Review of a minibinder series against a Nocardia alanine, arginine and proline rich protein

Target sequence: MRAVAGAELRRSGEARGDQHSGPVRPGGVAVPAAPGDAVAQFAERSLRLILEVVDGRRPLGQLRAVAEPTVLAAVDTLARTAARERRLGTATLVSVRTSWTGDGAEVFAGYERGPRRFAIAARLVEQRGRWRVSAVRMR

Starting binder sequence: MVKIRFRLPNQTKDFEVDATPDDVEEMLDSLFFHSREQYYKRRAAGLVPPGPFILLVWVTDESGTKSAPLSDEEDLERFKERVRELLARR

Predicted starting complex, target first:
């Protein structure tokens, strides 16, 4: 095992990446901005729209502006098979995390229905100056 | 409430999601299979360095933490067994 993952996976090896992730450098020189804020806002908006469609509160066609055709198809299937889950309550996002990868973004989010928690995994890509959801998997 | 933390290949940032004990295994499935699929798509497109997919995962509740590197379905299923044992404690 090349990862020495045990050491990295231990409590002392826990990465506290959030404790000093700012792009600040000595001397006050501005660091080139990552598109993080815009991407994070898009992720939240697009996932909220997807959940609304799965809940039957929004027409599927409104996702064309934010999602690729494969995602539309996946969401359509989820919406048609989600009747049981909708009885648990309206889907509400409770967390969204994004990570820029240089060529797009990975997104992982949590949502709840009543007392139950669920996850969304998604991939975002930029096409002709517009962001799109290019993959989604929901439980 | 159970916390799932994970780290994707070639990233230093951890992701976290909360789950009820009953939802953990389905969430692990979703996180693993999505991440692996996207990893290999990007690798085939030349967008990530060569190498195997490895997802680092931590699952934590009141009694402790289980962690593992996950590369394939066998790793995932063995990890889920360890998680069941963790969550079976009260």
């Amino acid at each position: 095992m090349r990862a020495v993952a045990g050491a990295e996976l231990r409590r002392s090896g826990e990465a506290r990446g959030d404790q000093h992730s700012g792009p600040v450098r000595p001397g006050g020189v501005a660091v080139p901005a990552a598109p993080g804020d815009a991407v994070a806002q898009f992720a939240e908006r697009s996932l909220r729209l997807i959940l609304e469609v799965v809940d039957g509160r929004r027409p599927l066609g409104q996702l064309r502006a934010v999602a690729e055709p494969t995602v539309l198809a996946a969401v359509d299937t989820l919406a048609r098979t989600a009747a049981r889950e909708r009885r648990l309550g309206t889907a509400t996002l409770v967390s969204v995390r994004t990570s820029w990868t240089g060529d797009g973004a990975e997104v992982f989010a949590g949502y709840e229905r009543g007392p139950r928690r669920f996850a969304i995994a998604a991939r975002l890509v930029e096409q002709r100056g517009r962001w799109r959801v290019s993959a989604v998997r929901m439980r | 409430m159970v916390k799932i933390r994970f780290r994707l290949p070639n990233q230093t940032k951890d992701f976290e999601v909360d789950a009820t004990p009953d939802d953990v295994e389905e969430m692990l499935d979703s996180l693993f299979f999505h991440s692996r699929e996207q990893y290999y798509k990007r690798r085939a497109a030349g967008l990530v360095p060569p190498g195997p997919f490895i997802l680092l995962v931590w699952v934590t509740d009141e009694s402790g933490t289980k962690s593992a590197p996950l590369s394939d379905e066998e790793d995932l299923e063995r990890f889920k067994e360890r998680v069941r044992e963790l969550l079976a404690r009260r």

The site on the target, an alanine, arginine and proline rich protein from Nocardia, was made mostly of strands. F108, A119, I120, A121 and A122 gave it a nonpolar region, alongside the basic R97, R116, R117, R123, R137 and R139 and the acidic D103 and E106. The 90-residue binder met it with its first helix, its first two strands and nearby loops. Below, residues numbered 97 or higher belong to the target, and all others to the binder. Every structure and binding outcome here was computed, and none has been checked by experiment.

The first design made the change L31I in the binder's first helix, where leucine had rested against target F108. The predicted effect was much stronger binding, and this design became the baseline. Isoleucine still touched F108, and the differences lay elsewhere. Binder D23 settled against R116 and R117, and E26 formed a salt bridge with R116, while D18 lost its salt bridge to R117 and S30 its contact with R137. The beta-branched side chain may have seated the helix differently, though its own contacts did not explain so large a gain.

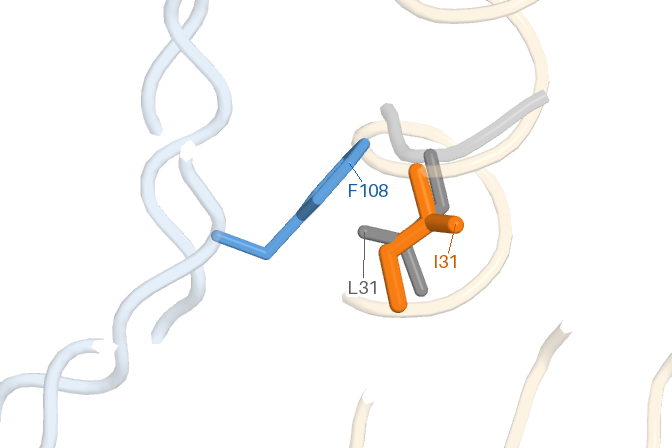
L31I beside target F108, with the old side chain in gray, the new one in orange and the target in blue. Each close-up shows one of several predicted models, with close polar atoms joined by dashes; some don't hold up in repeat predictions, and the text doesn't count them.

S30V changed the neighboring helix residue, a serine that in the baseline hydrogen-bonded to the backbone of target R139. This variant was expected to bind more strongly, so the baseline became L31I/S30V. Valine gave up the hydrogen bond but nestled against A119, I120, R137, M138 and R139, and binder E37 gained a salt bridge with R137. A compact nonpolar group probably filled this patch better than a small hydroxyl could.

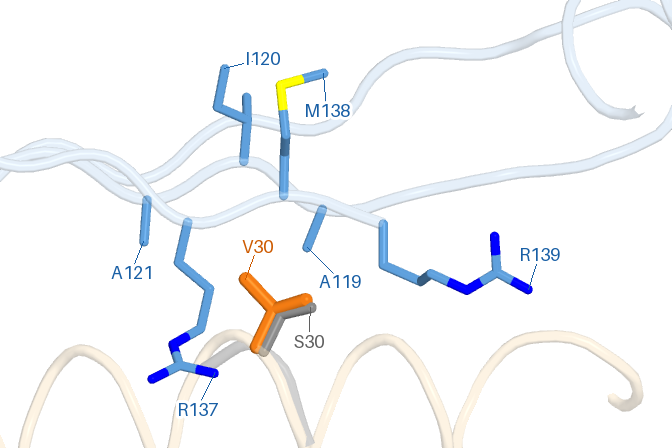
S30V with target A119, I120, A121, R137, M138 and R139.

H34I replaced a helix histidine that lay against target F108, A121, A122 and R137 and hydrogen-bonded to E106 and the backbone of A122. The binder's modelled hold loosened greatly, and the change was dropped. Isoleucine kept the same packing partners and added V136, but the hydrogen bonds disappeared, as did the salt bridge from binder E37 to R137. Nonpolar contact apparently could not stand in for a ring that both packed and satisfied polar groups.

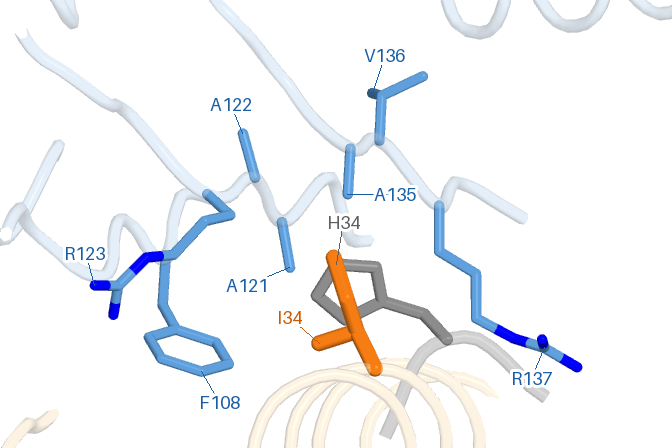
H34I with target F108, A121, A122, V136 and R137.

S35Y put a tyrosine on the helix where serine had only grazed target F108. Predicted binding was about unchanged, and serine stayed. Tyrosine reached E106, F108 and A121 and hydrogen-bonded to the backbone of V107. However, binder L8 left F108 and H34 lost its hydrogen bond to E106, so the gains may have been offset by disturbing the neighbors.

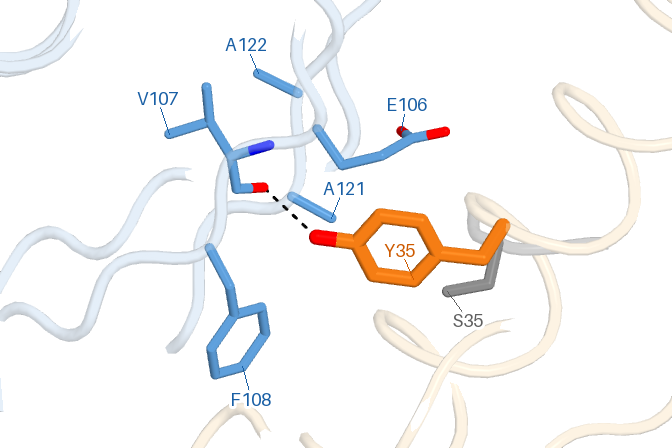
S35Y with target E106, V107, F108 and A121.

M27S shortened a helix methionine that ran along target R117, F118 and A119. The likely result was binding neither stronger nor weaker, and the baseline stood. Serine traded that packing for a hydrogen bond to the backbone of A119. Around R117, binder T20 and D23 lost contact, while M1 came in and D18 regained its salt bridge. These exchanges plausibly balanced out.

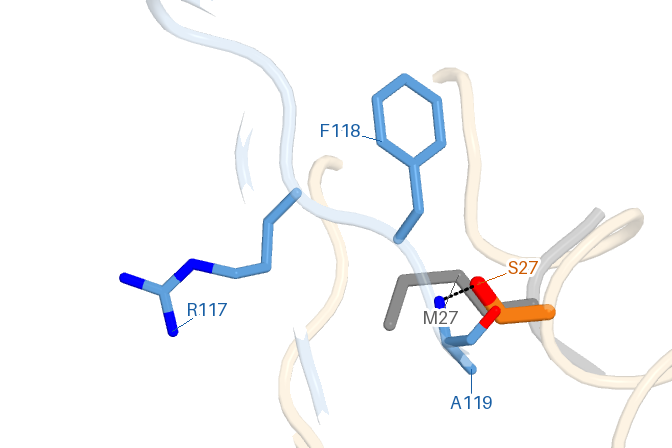
M27S with target R117, F118 and A119.

E37D shortened the helix glutamate that formed a salt bridge with target R137. Binding was expected to be on par with the baseline's, and the change was not kept. Aspartate made the same bridge, suggesting that either length could bring the charge within reach of the flexible arginine.

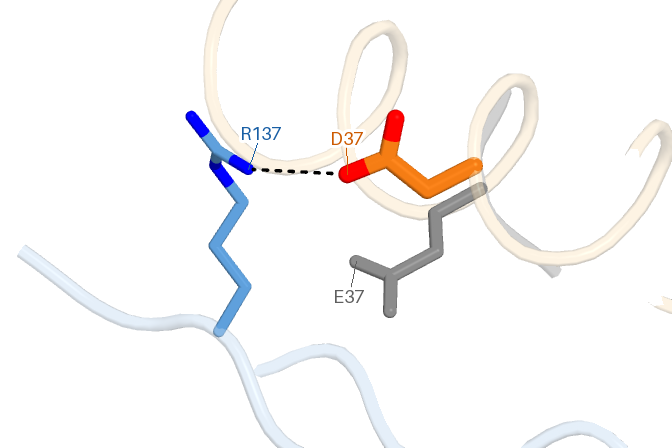
E37D with target R137.

M27L swapped leucine for the methionine lying against target R117, F118 and A119. The computed hold on the target loosened, so methionine remained. Leucine touched F118 and A119 but not R117, which binder T20 also left, and E26 lost its salt bridge to R139. Since serine had been tolerated, lost packing alone was an unlikely cause. Leucine's branched shape may have fitted poorly, and it offered no compensating hydrogen bond.

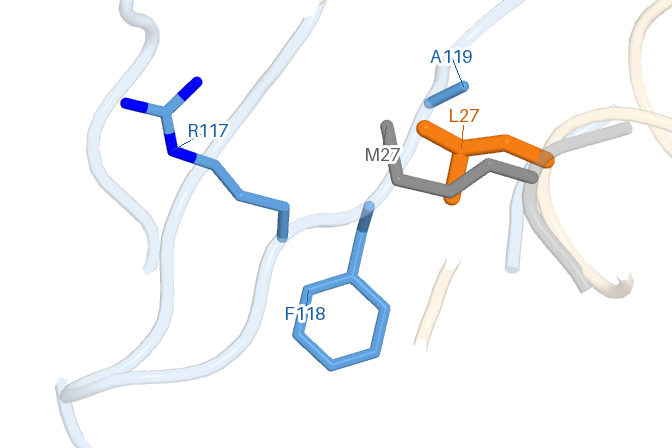
M27L with target R117, F118 and A119.

E26D altered the helix glutamate that bridged to target R116 and R139. Binding afterward was predicted to be much the same, leaving the baseline in place. Aspartate lay against R139 and kept that salt bridge but no longer paired with R116. That loss seemed to cost little, perhaps because binder D23 still engaged R116.

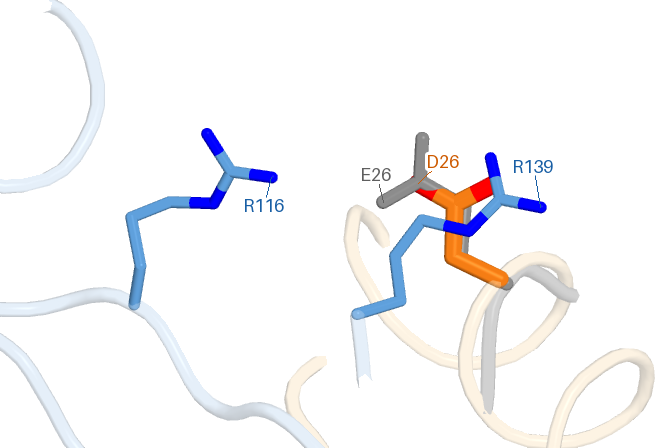
E26D with target R116 and R139.

D18E lengthened a residue in the binder's second strand whose backbone hydrogen-bonded to target R117. The expected effect on binding was neutral, and aspartate was retained. The hydrogen bond persisted, as would be usual for a main-chain interaction, and binder M1 replaced T20 against R117.

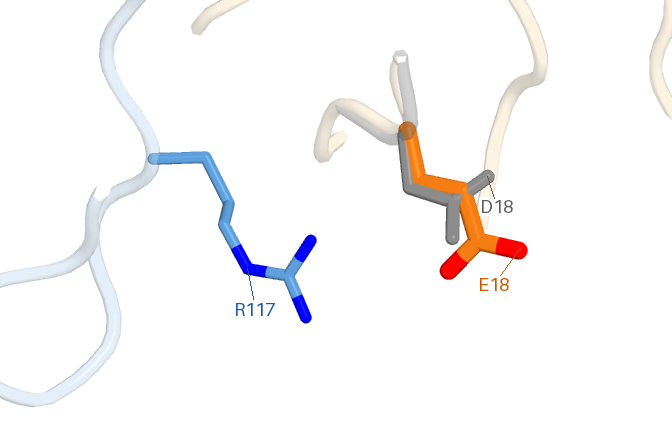
D18E with target R117.

F15H, in the same strand, replaced a phenylalanine that covered target R97, T98, S99 and F108. This variant was predicted to match the baseline and was not carried forward. Histidine stayed against R97, T98 and F108 and hydrogen-bonded to S99, while binder Q11 moved its hydrogen bond from S99 to the backbone of W100. This partly polar patch appeared to accept a polar ring as readily as a nonpolar one.

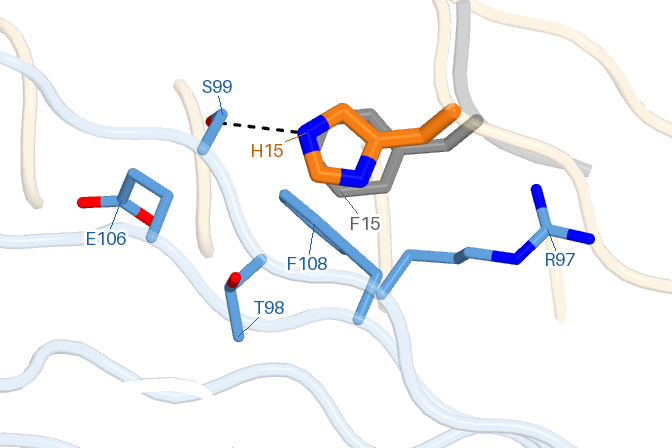
F15H with target R97, T98, S99 and F108.

F15V put a much smaller side chain in place of that same ring over target R97, T98, S99 and F108. The modelled hold was essentially unchanged, and phenylalanine stayed. The binder shifted on the target, with valine touching only R97 and F108. The backbone of binder E16 gained a hydrogen bond to R97 and Q38 met E106, which may have made up for the losses, among them the salt bridge from E26 to R139.

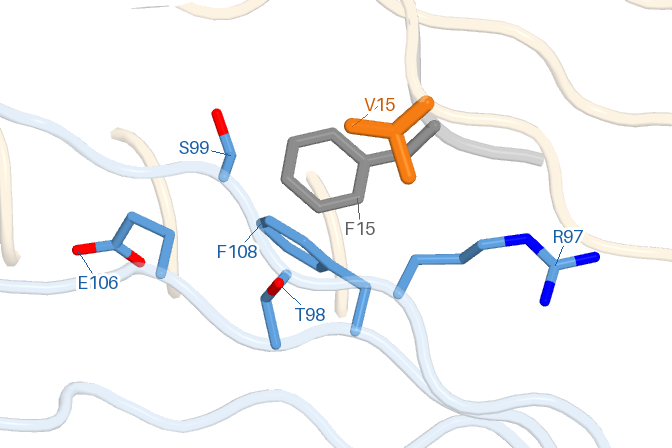
F15V with target R97, T98, S99 and F108.

F15L exchanged the phenylalanine, with those same target partners, for a mid-sized aliphatic residue. Computed binding was again about level, so the baseline held. Leucine contacted R97, S99 and F108, and the backbone hydrogen bond from binder E16 to R97 appeared here too. Together these variants suggested that position 15 did not need an aromatic ring.

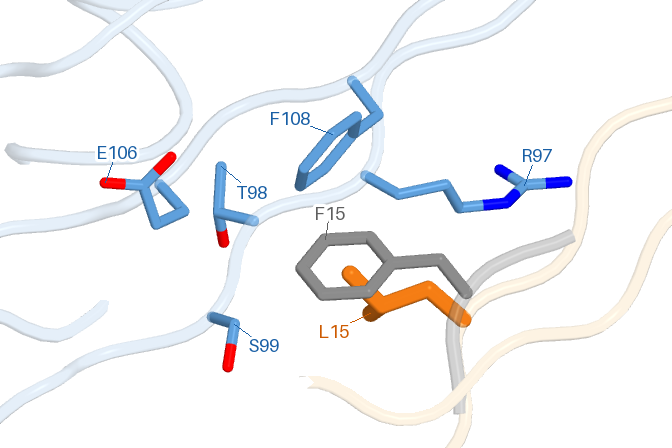
F15L with target R97, T98, S99 and F108.

Q38Y enlarged a helix glutamine that leaned on target R123. The predicted effect was weaker binding, and the change was discarded. Tyrosine kept the R123 contact, added E106 and hydrogen-bonded to T101. The contacts did not account for the decline.

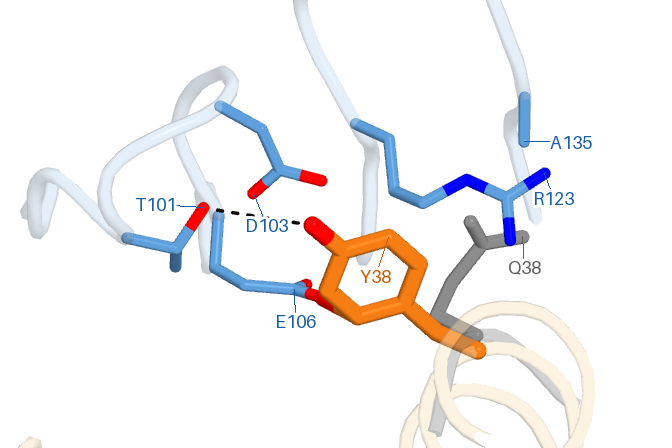
Q38Y with target T101, D103, E106 and R123.

Q11S shortened a binder loop glutamine that hydrogen-bonded to target S99. The variant was expected to bind about as well as the baseline, which was kept. Serine made no lasting contact with the target, so the original hydrogen bond probably contributed little, as is common when water can take its place.

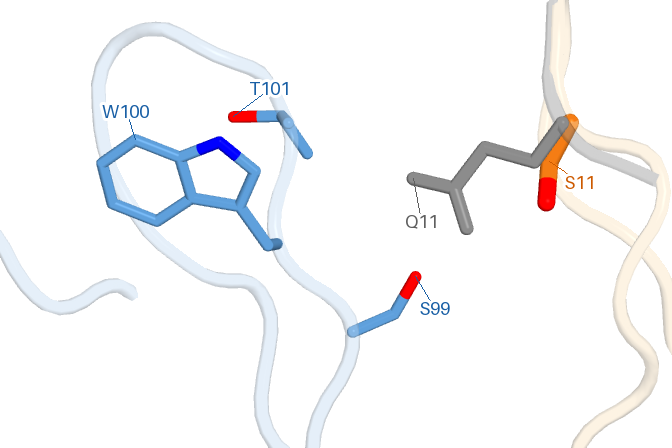
Q11S with target S99, W100 and T101.

I31R placed an arginine where the helix isoleucine met target F108. The binder's predicted grip weakened, and isoleucine stayed. Arginine still touched F108, formed a salt bridge with E106 and hydrogen-bonded to the backbone of V107. Binder L8 and H34 both lost contact with F108, although V17 gained it. Burying a charge and rearranging the packing around that ring likely cost more than the polar bonds returned.

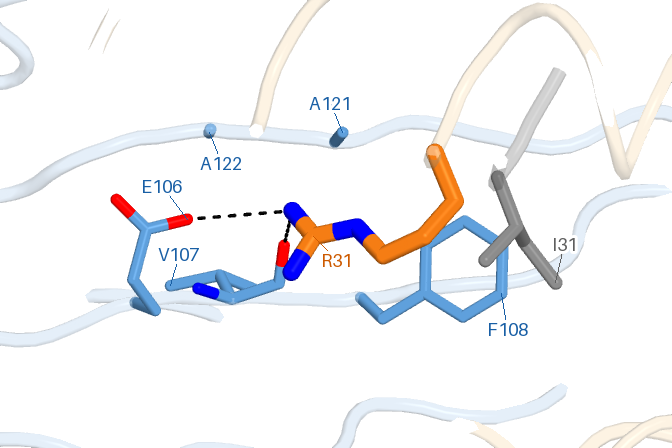
I31R with target E106, V107 and F108.

V30F put an aromatic ring where the helix valine sat among target A119, I120, R137, M138 and R139. Binding after this change was predicted to be reduced, and valine was retained. Phenylalanine kept those partners and added A121, but the binder moved. L8 came away from F108 and T20 from R117, while D23 stopped packing against R116 and gained a salt bridge to R139. The ring was probably too bulky to fit without displacing the helix.

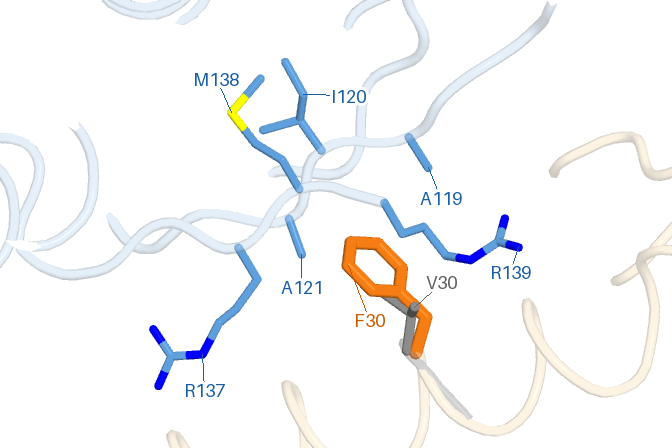
V30F with target A119, I120, A121, R137, M138 and R139, the old binder overlaid on the new pose.

The best design overall was L31I/S30V, which had a confidently modelled interface and was predicted to bind far better than the start.

Final binder sequence: MVKIRFRLPNQTKDFEVDATPDDVEEMLDVIFFHSREQYYKRRAAGLVPPGPFILLVWVTDESGTKSAPLSDEEDLERFKERVRELLARR

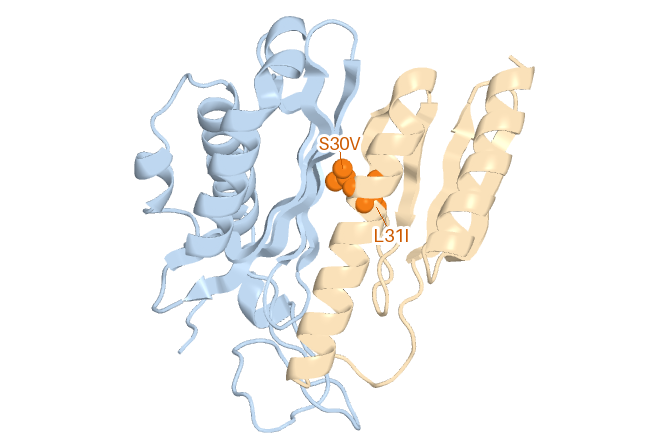
The whole final complex, with the target in pale blue, the binder in pale orange and the side chains changed by L31I/S30V as orange spheres.

The predictions favored a binder whose helix carried the interface through positions 30, 31 and 34. They preferred compact, beta-branched nonpolar residues at the first two: valine at 30 against target A119, I120 and R137 to R139, and isoleucine at 31 against F108. At 34 they favored histidine, which combined packing with hydrogen bonds to E106 and the A122 backbone. Acidic residues at 23, 26 and 37 faced the target's arginines, with either acid length accepted at 26 and 37. Position 27 accepted methionine or serine, and positions 11, 15, 18 and 35 tolerated the changes tried without benefit. The predictions argued against a bulky ring at 30, arginine at 31, leucine at 27, tyrosine at 38 and, most strongly, replacing the hydrogen-bonding histidine at 34 with a purely nonpolar residue such as isoleucine.